# Fitting an antibody to ribosomal protein uS10

How can antibody loops cover oily side chains while accommodating the charges and exposed backbone beside them? That is the problem at this site, where a helix, a loop and neighbouring strands meet on uS10, a small ribosomal subunit protein from candidate-phyla bacteria.

The target: MTSKKLDYKIKLKSYDHALLDQASKEIVKVAKKSGANVSGPVPLPTRKTIYTVNRASNVDKKSREQFEIRIHKRMILVSKSTQQTMEALTRLDIAAGVEIEIKTYDN

The starting antibody Fv: VH: EVKLQQSGAELARPGTSVKLSCKASGYTFTNYEMQWIKQRPGQGLEWIGAVVPIFDLTRFSQKFKGKATLTADKSSSTAYMQLSSLSSEDSAVYFCARGLGPIITKHRDTMGYWGQGTSVTVSA VL: DIVMTQSQKFMSTSIGDRVSITCKASQNIKNYLAWYQQKPGQSPKLLIYSATTRNTGVPDRFIGSESGTDFTLTISNMQSEDLADYFCQQGRSTSLAFGAGTKLELK

Predicted structure:
């Protein structure tokens, strides 16, 4: 079987930036150890959703509460990766709160 | 909701080919491996191989190299398996299955979601 | 290639019994072991992954355990809907493998 070199981006998302940073660190470590070139992790813009609620018992219309939900994102660029690199990454036990998406460089 | 919809039953003559499809919905098709599994009547499960759609990478059981060809169409979120040089040994139900987790995770090779199966009957 | 051995082809049992189905790997697969249930005319259904973790919606009576290369699926209070074929599957190597299956039957 011939090995092909693969270039891709790994996008990580989580509500918990500590889980996100830990997962990013482990991915970079494993990819580098397997011989791939790695750039990042690079922070991406945080997605915020702001919720505004009115207090039902309050007659002052300007008395409002806001809260927000943040989605933290990181991007890892991997080049010269092989199928062996991808197999090594499957041995990581990445926390359930971290969402992973893989894209080609054209994205 | 993750759904895998497989193509309908096939009746084929020995020596011909058949192409089975597995249309995926409810998730990002390119991030997960699609697995293919054979089950002959009254028999157990045999792993055929898998395709990684984002890179068109395939892996095969040694038994099925040269028998099965796996492809994926990213634009239609559909995986395909072609079986060549059909014989009575190829009469079986064939399943597609998606990994429980994405392709760079521990669970990529755990078959979390299964299609309904496609029956292939090879008769003279 | 890793061979998965389910030495029990058939097991006779009664409603309410405790049933244990065994599976042995030919080499160390850590916890990369899954259990599947298949009823006649149906697709297999994931019960247990990572050797001991129940999949979503799987009743508590299904218990996975491991000791070295020996893996066990235990049903602690057998129900009529549990009559099925059970397969183990290793996901450690690039060439995946199933056990031959164990069929649960009523006495």
């Amino acid at each position: 079987m011939t090995s092909k070199k693969l270039d891709y981006k790994i996008k990580l998302k989580s509500y918990d930036h500590a889980l996100l940073d830990q997962a990013s660190k482990e991915i970079v470590k494993v990819a580098k150890k397997s011989g791939a070139n790695v750039s990042g992790p690079v922070p991406l813009p945080t997605r915020k959703t702001i919720y505004t609620v009115n207090r039902a018992s309050n007659v002052d219309k300007k008395s409002r509460e806001q809260f927000e939900i943040r989605i933290h994102k990181r991007m890892i660029l991997v080049s010269k990766s092989t199928q062996q690199t991808m197999e090594a990454l499957t041995r990581l036990d990445i926390a359930a709160g971290v969402e992973i998406e893989i894209k080609t460089y054209d994205n | 909701e993750v759904k895998l919809q497989q193509s309908g039953a096939e009746l084929a003559r020995p020596g011909t080919s058949v192409k089975l499809s597995c249309k995926a919905s409810g998730y990002t098709f390119t991030n997960y491996e699609m697995q293919w599994i054979k089950q002959r009547p009254g028999q157990g499960l045999e792993w055929i191989g898998a395709v990684v759609p984002i890179f068109d990478l395939t892996r095969f059981s040694q038994k099925f190299k040269g028998k099965a060809t796996l492809t994926a169409d990213k634009s239609s979120s559909t995986a395909y398996m072609q079986l060549s040089s059909l014989s009575s040994e190829d009469s079986a139900v064939y399943f597609c299955a998606r990994g429980l987790g994405p392709i760079i995770t521990k669970h990529r090779d755990t078959m979390g979601y299964w299609g309904q199966g496609t029956s292939v009957t090879v008769s003279a | 290639d890793i061979v998965m051995t389910q030495s029990q082809k058939f097991m006779s049992t009664s409603i309410g019994d405790r049933v244990s189905i065994t599976c042995k790997a030919s080499q160390n697969i850590k916890n990369y072991l899954a259990w599947y249930q298949q009823k006649p005319g149906q697709s297999p259904k994931l019960l247990i992954y990572s050797a001991t973790t129940r999949n979503t919606g799987v009743p508590d009576r299904f218990i996975g355990s491991e000791s070295g290369t020996d893996f066990t699926l235990t049903i602690s209070n057998m129900q009529s809907e549990d009559l099925a074929d059970y397969f183990c599957q290793q996901g450690r190597s690039t060439s995946l493998a199933f056990g031959a299956g164990t069929k649960l039957e009523l006495k």

All structures and binding outcomes here come from prediction, and none is measured. Numbering runs sequentially along each chain. Antibody residues carry VH or VL, and the rest belong to the target. Each design is built on and compared with the baseline, the best design so far.

## VH isoleucine 54 to leucine

VH Ile54, in CDR-H2, rests against Thr104. Would leucine change binding?

Result: No, predicted binding is essentially the same, and the baseline stays. Leucine also meets Thr104, suggesting that either branching pattern fits.

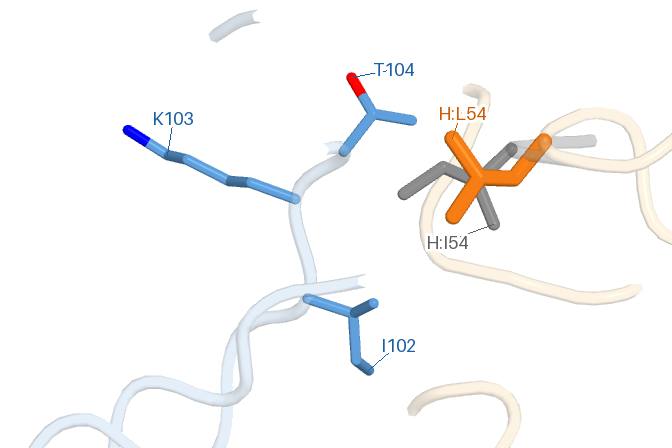
VH isoleucine 54 to leucine beside Ile102, Lys103 and Thr104, with the old side chain gray, the new one orange and the target blue. Dashes in these pictures mark polar contacts in a single prediction; some don't hold up in repeat predictions, and the text doesn't count them.

## VH isoleucine 54 to valine

Is shortening that same side chain against Thr104 harmful or helpful?

Result: Harmful, the prediction suggests, so isoleucine stays. Valine only grazes Ile102 and Thr104, and probably lacks the reach to pack well.

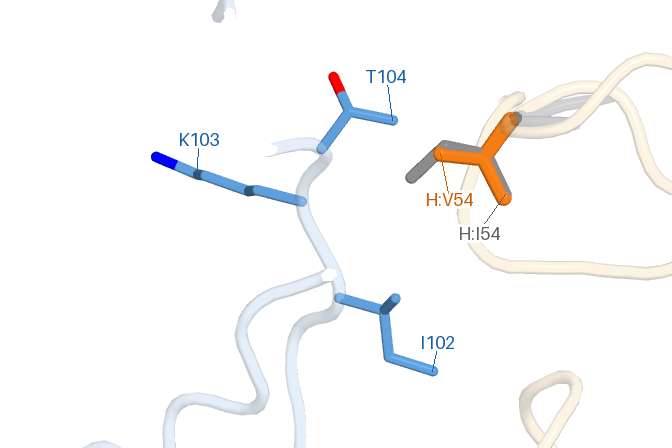
VH isoleucine 54 to valine beside Ile102, Lys103 and Thr104.

## VH asparagine 31 to isoleucine

VH Asn31, in CDR-H1, hydrogen-bonds to the backbone of Ile102. Does isoleucine disrupt association?

Result: Yes, modelled association weakens, and asparagine stays. Isoleucine leans on Ile102, but its side chain cannot hydrogen-bond, and the packing apparently fails to compensate.

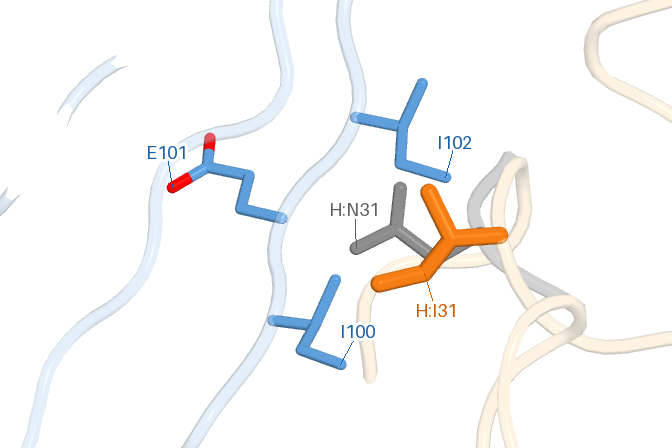
VH asparagine 31 to isoleucine beside Ile100, Glu101 and Ile102.

## VH isoleucine 104 to valine

VH Ile104, in CDR-H3, sits among Ile10, Leu89, Ile100 and Ile102. Would valine bind any differently?

Result: No, computed binding is about equal, leaving the baseline unchanged. Valine touches Leu89, Ile94 and Ile100, and its backbone hydrogen-bonds to that of Ile94. Added CDR-H2 contacts with Tyr8, Leu89 and Thr90 may help offset its smaller size.

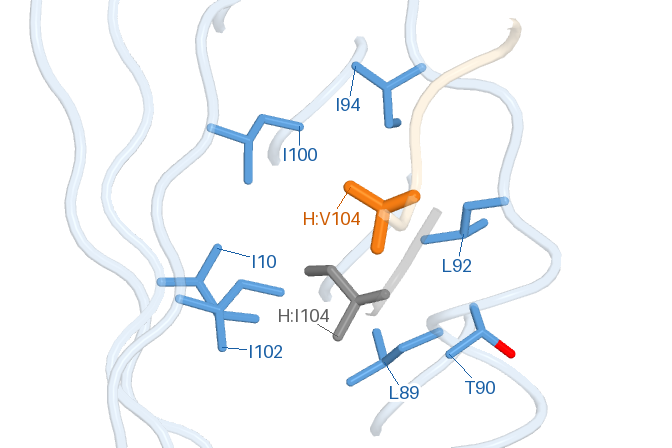
VH isoleucine 104 to valine among Ile10, Leu89, Ile94, Ile100 and Ile102.

## VH asparagine 31 to threonine, leucine 57 to arginine, isoleucine 103 to leucine and isoleucine 104 to valine

VH Asn31 bonds to the Ile102 backbone, VH Leu57 brushes Leu6 and Met86, VH Ile103 touches Ile102, and VH Ile104 occupies the hydrophobic patch. Is replacing them together harmful or helpful?

Result: Harmful, by prediction, and none is kept. VH Arg57 meets Gln83, VH Leu103 retains Ile102, and VH Val104 touches Leu89 and Ile100. VH Thr31 loses the hydrogen bond, a plausible cost, though the combination prevents assigning blame.

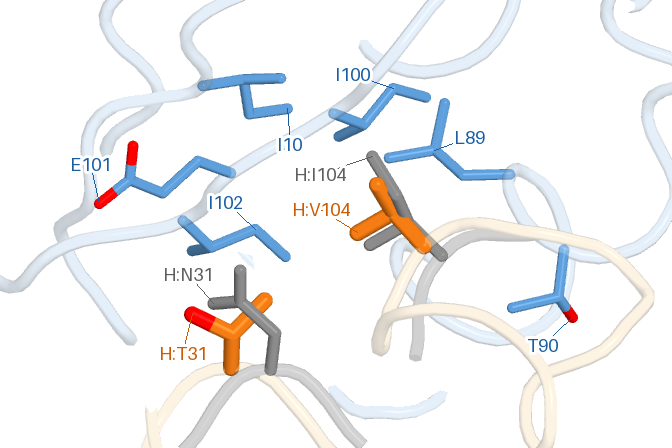
VH isoleucine 104 to valine and asparagine 31 to threonine near Leu89, Ile100, Glu101 and Ile102.

## VH threonine 105 to tyrosine

VH Thr105, in CDR-H3, lies against Ile100. Does a large aromatic ring here disrupt association?

Result: Yes, predicted association suffers, so threonine stays. Tyrosine touches Ala95, Ala96 and Ile100 and hydrogen-bonds to the Val98 backbone. These extra contacts do not explain the loss.

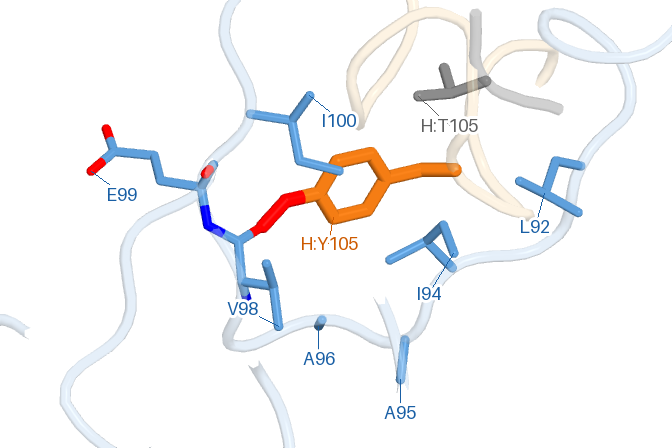
VH threonine 105 to tyrosine beside Ala95, Ala96, Val98 and Ile100.

## VL arginine 92 to tyrosine

VL Arg92, in CDR-L3, lies close to the target's Arg91. Would tyrosine change binding?

Result: Yes, binding is predicted to strengthen, and this becomes the baseline. Tyrosine makes no lasting contact, so relief of repulsion between positive charges is the likely benefit. VH Phe55 also gains contact with Ile102.

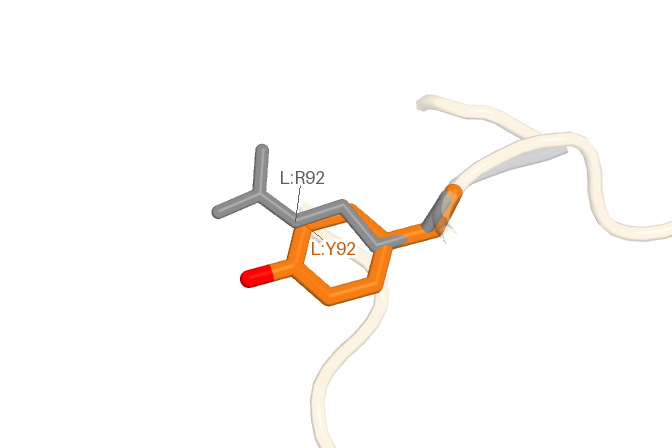
VL arginine 92 to tyrosine, with the old binder laid onto the new pose and no target residue near enough to draw.

## VH isoleucine 54 to valine, phenylalanine 55 to methionine, proline 102 to tyrosine and lysine 106 to asparagine

VH Ile54 now touches Tyr8 and Ile102 through Thr104, while VH Phe55 spans Tyr8, Met86, Leu89, Thr90 and Ile102. VH Pro102 grazes Ile100, and VH Lys106 forms a backbone hydrogen bond with Ile94. Is this set harmful or helpful?

Result: Very harmful, in the model, and it is dropped. No reliable placement emerges, so new contacts cannot be read. Valine is already unfavorable alone, and losing the aromatic ring or rigid proline may add to the cost.

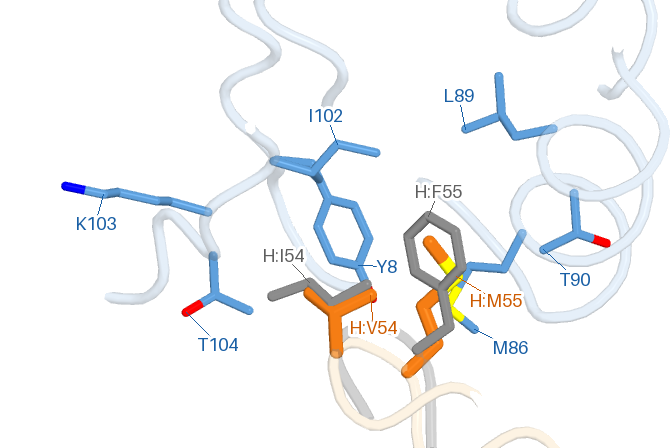
VH phenylalanine 55 to methionine and isoleucine 54 to valine, laid onto the baseline pose near Tyr8, Met86, Thr90 and Ile102.

## VH isoleucine 54 to serine, isoleucine 104 to threonine, threonine 105 to serine and VL tyrosine 32 to glutamate

VH Ile54 lies against the strands, VH Ile104 contacts Ile27, Leu89, Ile94 and Ile100, and VH Thr105 touches Ile94. VL Tyr32, in CDR-L1, packs against and hydrogen-bonds to Asp93. Do these substitutions disrupt association?

Result: Yes, severely in the prediction, and the baseline stands. The antibody finds no convincing position. Lost hydrophobic surface and a negative charge facing Asp93 could both contribute.

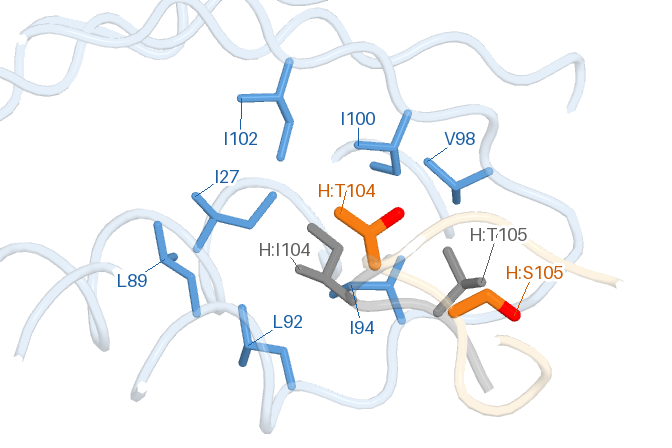
VH isoleucine 104 to threonine and threonine 105 to serine, laid onto the baseline pose near Ile27, Leu89, Ile94 and Ile100.

## VH isoleucine 104 to asparagine

Besides its hydrophobic contacts, VH Ile104 bonds backbone to backbone with Ile94. Would asparagine alter binding?

Result: Yes, weaker binding is expected, so isoleucine stays. The backbone bond and Ile100 contact survive, but packing against Ile27, Leu89 and Ile94 disappears, as does the VH Lys106 backbone bond. An amide probably suits this oily patch poorly, and a new salt bridge from VH Glu33 to Arg91 does not rescue it.

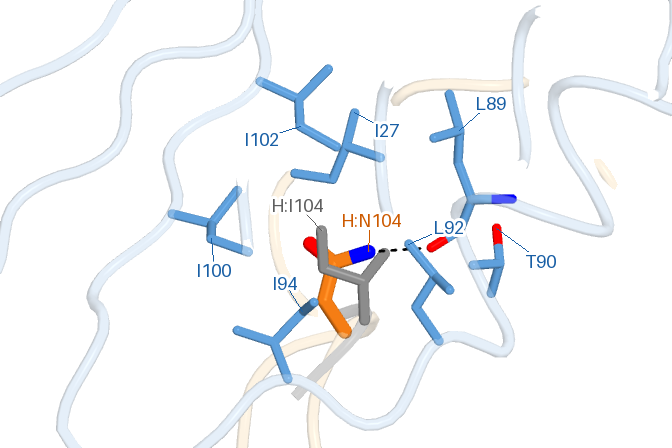
VH isoleucine 104 to asparagine among Ile27, Leu89, Ile94 and Ile100.

## VH threonine 28 to aspartate

VH Thr28, in CDR-H1, has no consistent target contact. Is aspartate harmful or helpful?

Result: Helpful, the calculation suggests, and it joins the baseline. Aspartate lies near the similarly charged Glu101, which does not explain a gain. Nearby Lys103 might compensate, and new packing appears between VH Asn31 and Ile102 and between VH Val52 and Thr90.

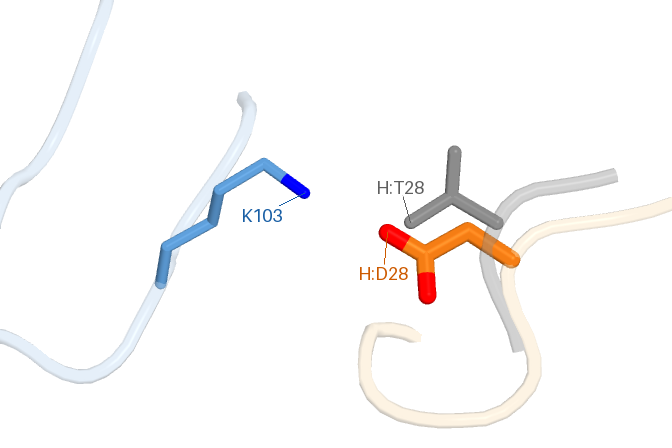
VH threonine 28 to aspartate near Lys103.

## VH aspartate 56 to glycine, isoleucine 104 to methionine, methionine 111 to phenylalanine and VL threonine 94 to arginine

VH Asp56 and VH Met111 make no regular contact, VH Ile104 sits in the hydrophobic patch, and VL Thr94 skims Arg91. Does replacing them disrupt association?

Result: No, predicted association improves, and all four enter the baseline. VH Met104 touches Leu89, Leu92, Ile100 and Ile102, keeping the Ile94 backbone bond. VH Gly56 and VH Phe111 hold no contact, VL Arg94 grazes Thr90, and CDR-H2 loses some packing. Flexible methionine may fit the patch well, but no substitution can be credited individually.

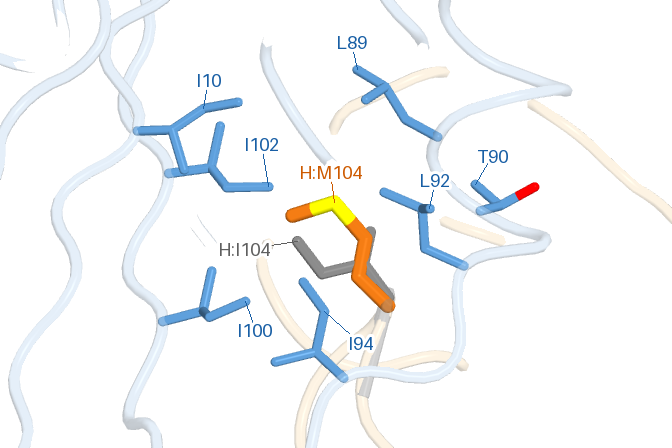
VH isoleucine 104 to methionine among Leu89, Leu92, Ile94, Ile100 and Ile102.

## VH threonine 30 to glutamine

VH Thr30, in CDR-H1, only brushes Ile102. Would glutamine make a difference?

Result: No, modelled binding is about the same, and threonine stays. Glutamine makes no stable contact, suggesting this position contributes little.

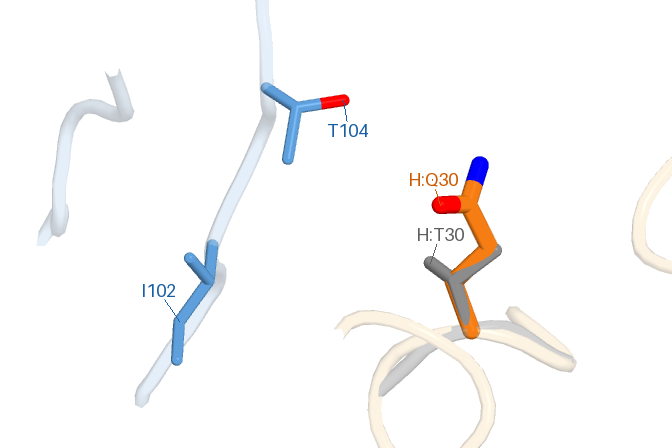
VH threonine 30 to glutamine near Ile102 and Thr104.

## VH leucine 57 to arginine

VH Leu57, in CDR-H2, now lies along the helix at Gln83, Met86 and Glu87. Is arginine harmful or helpful?

Result: Harmful, as computed, so leucine stays. Arginine touches Met86, hydrogen-bonds to Gln83 and forms a salt bridge with Glu87. These contacts leave the loss unexplained, although exposed polar bonds often gain little over bonds to water.

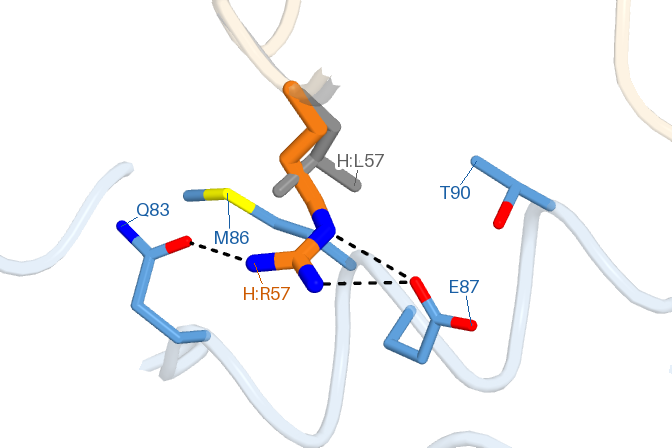
VH leucine 57 to arginine beside Gln83, Met86, Glu87 and Thr90.

## VH threonine 30 to leucine, proline 102 to valine, isoleucine 103 to leucine and arginine 108 to histidine

VH Thr30 grazes Ile102, VH Pro102 grazes Ile100, and VH Ile103 rests on Ile102. VH Arg108 hydrogen-bonds to the backbone at Thr90 and Leu92. Does this combination disrupt association?

Result: Yes, predicted association falls sharply, and nothing is kept. The pose shifts, with VH Leu103 entering the hydrophobic patch and VH Val102 meeting Thr90 and Ile102. VH Leu30 and VH His108 hold no contact. Losing arginine's bonds or proline's restraint could be responsible, but neither is tested alone.

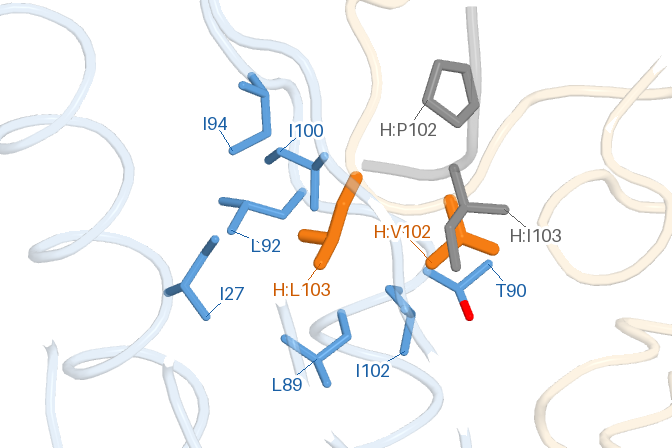
VH isoleucine 103 to leucine and proline 102 to valine near Leu89, Thr90, Ile94, Ile100 and Ile102.

## VH isoleucine 54 to lysine

In this baseline, VH Ile54 packs against Ile102. Would lysine change binding?

Result: Yes, binding is predicted to be much weaker, and isoleucine stays. Lysine touches Ile102 and bonds to its backbone, while VH Asn31 loses that partner and bonds to Ile100 instead. The charged side chain may be both costly to bury and a competitor for that backbone.

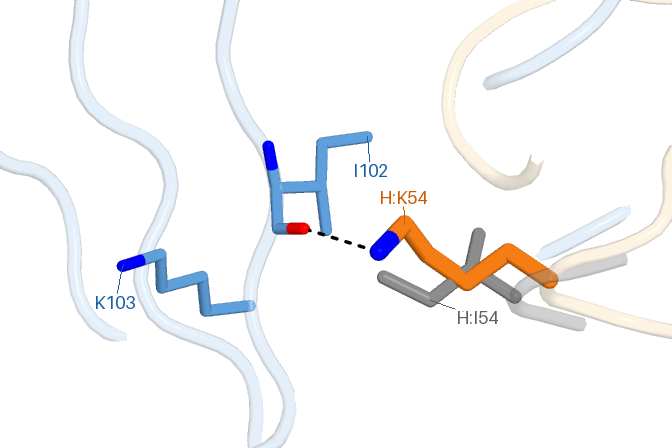
VH isoleucine 54 to lysine beside Ile102 and Lys103.

## What this target wants

The best design, predicted to bind far better than the start and with a confidently modelled interface, is: VH: EVKLQQSGAELARPGTSVKLSCKASGYDFTNYEMQWIKQRPGQGLEWIGAVVPIFGLTRFSQKFKGKATLTADKSSSTAYMQLSSLSSEDSAVYFCARGLGPIMTKHRDTFGYWGQGTSVTVSA VL: DIVMTQSQKFMSTSIGDRVSITCKASQNIKNYLAWYQQKPGQSPKLLIYSATTRNTGVPDRFIGSESGTDFTLTISNMQSEDLADYFCQQGYSRSLAFGAGTKLELK

It carries VH Asp28, Gly56, Met104 and Phe111, with VL Tyr92 and Arg94.

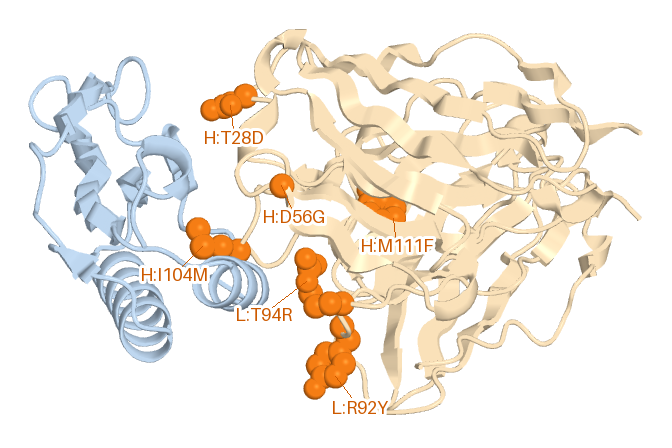
The final complex, with the target pale blue, the binder pale orange and side chains differing from the start as orange spheres.

The predictions favor a hydrophobic residue at VH 104, facing Leu89, Leu92, Ile100 and Ile102, and a nonpolar side chain of isoleucine or leucine size at VH 54. VH Phe55 and VH Leu57 cover the helix around Met86, and VH Ile103 adds packing against Ile102.

Around this core, the models favor asparagine at VH 31 for the Ile102 backbone and threonine over tyrosine at VH 105. They also retain VH Arg108 against the Thr90 and Leu92 backbone and VL Tyr32 against Asp93, though neither is tested alone. Aspartate at VH 28 is favored for unclear reasons.

The predictions discourage arginine at VL 92 beside Arg91, arginine at VH 57, valine or lysine at VH 54, and a polar amide in the hydrophobic patch. At this site, extra contacts alone are a poor guide to predicted binding.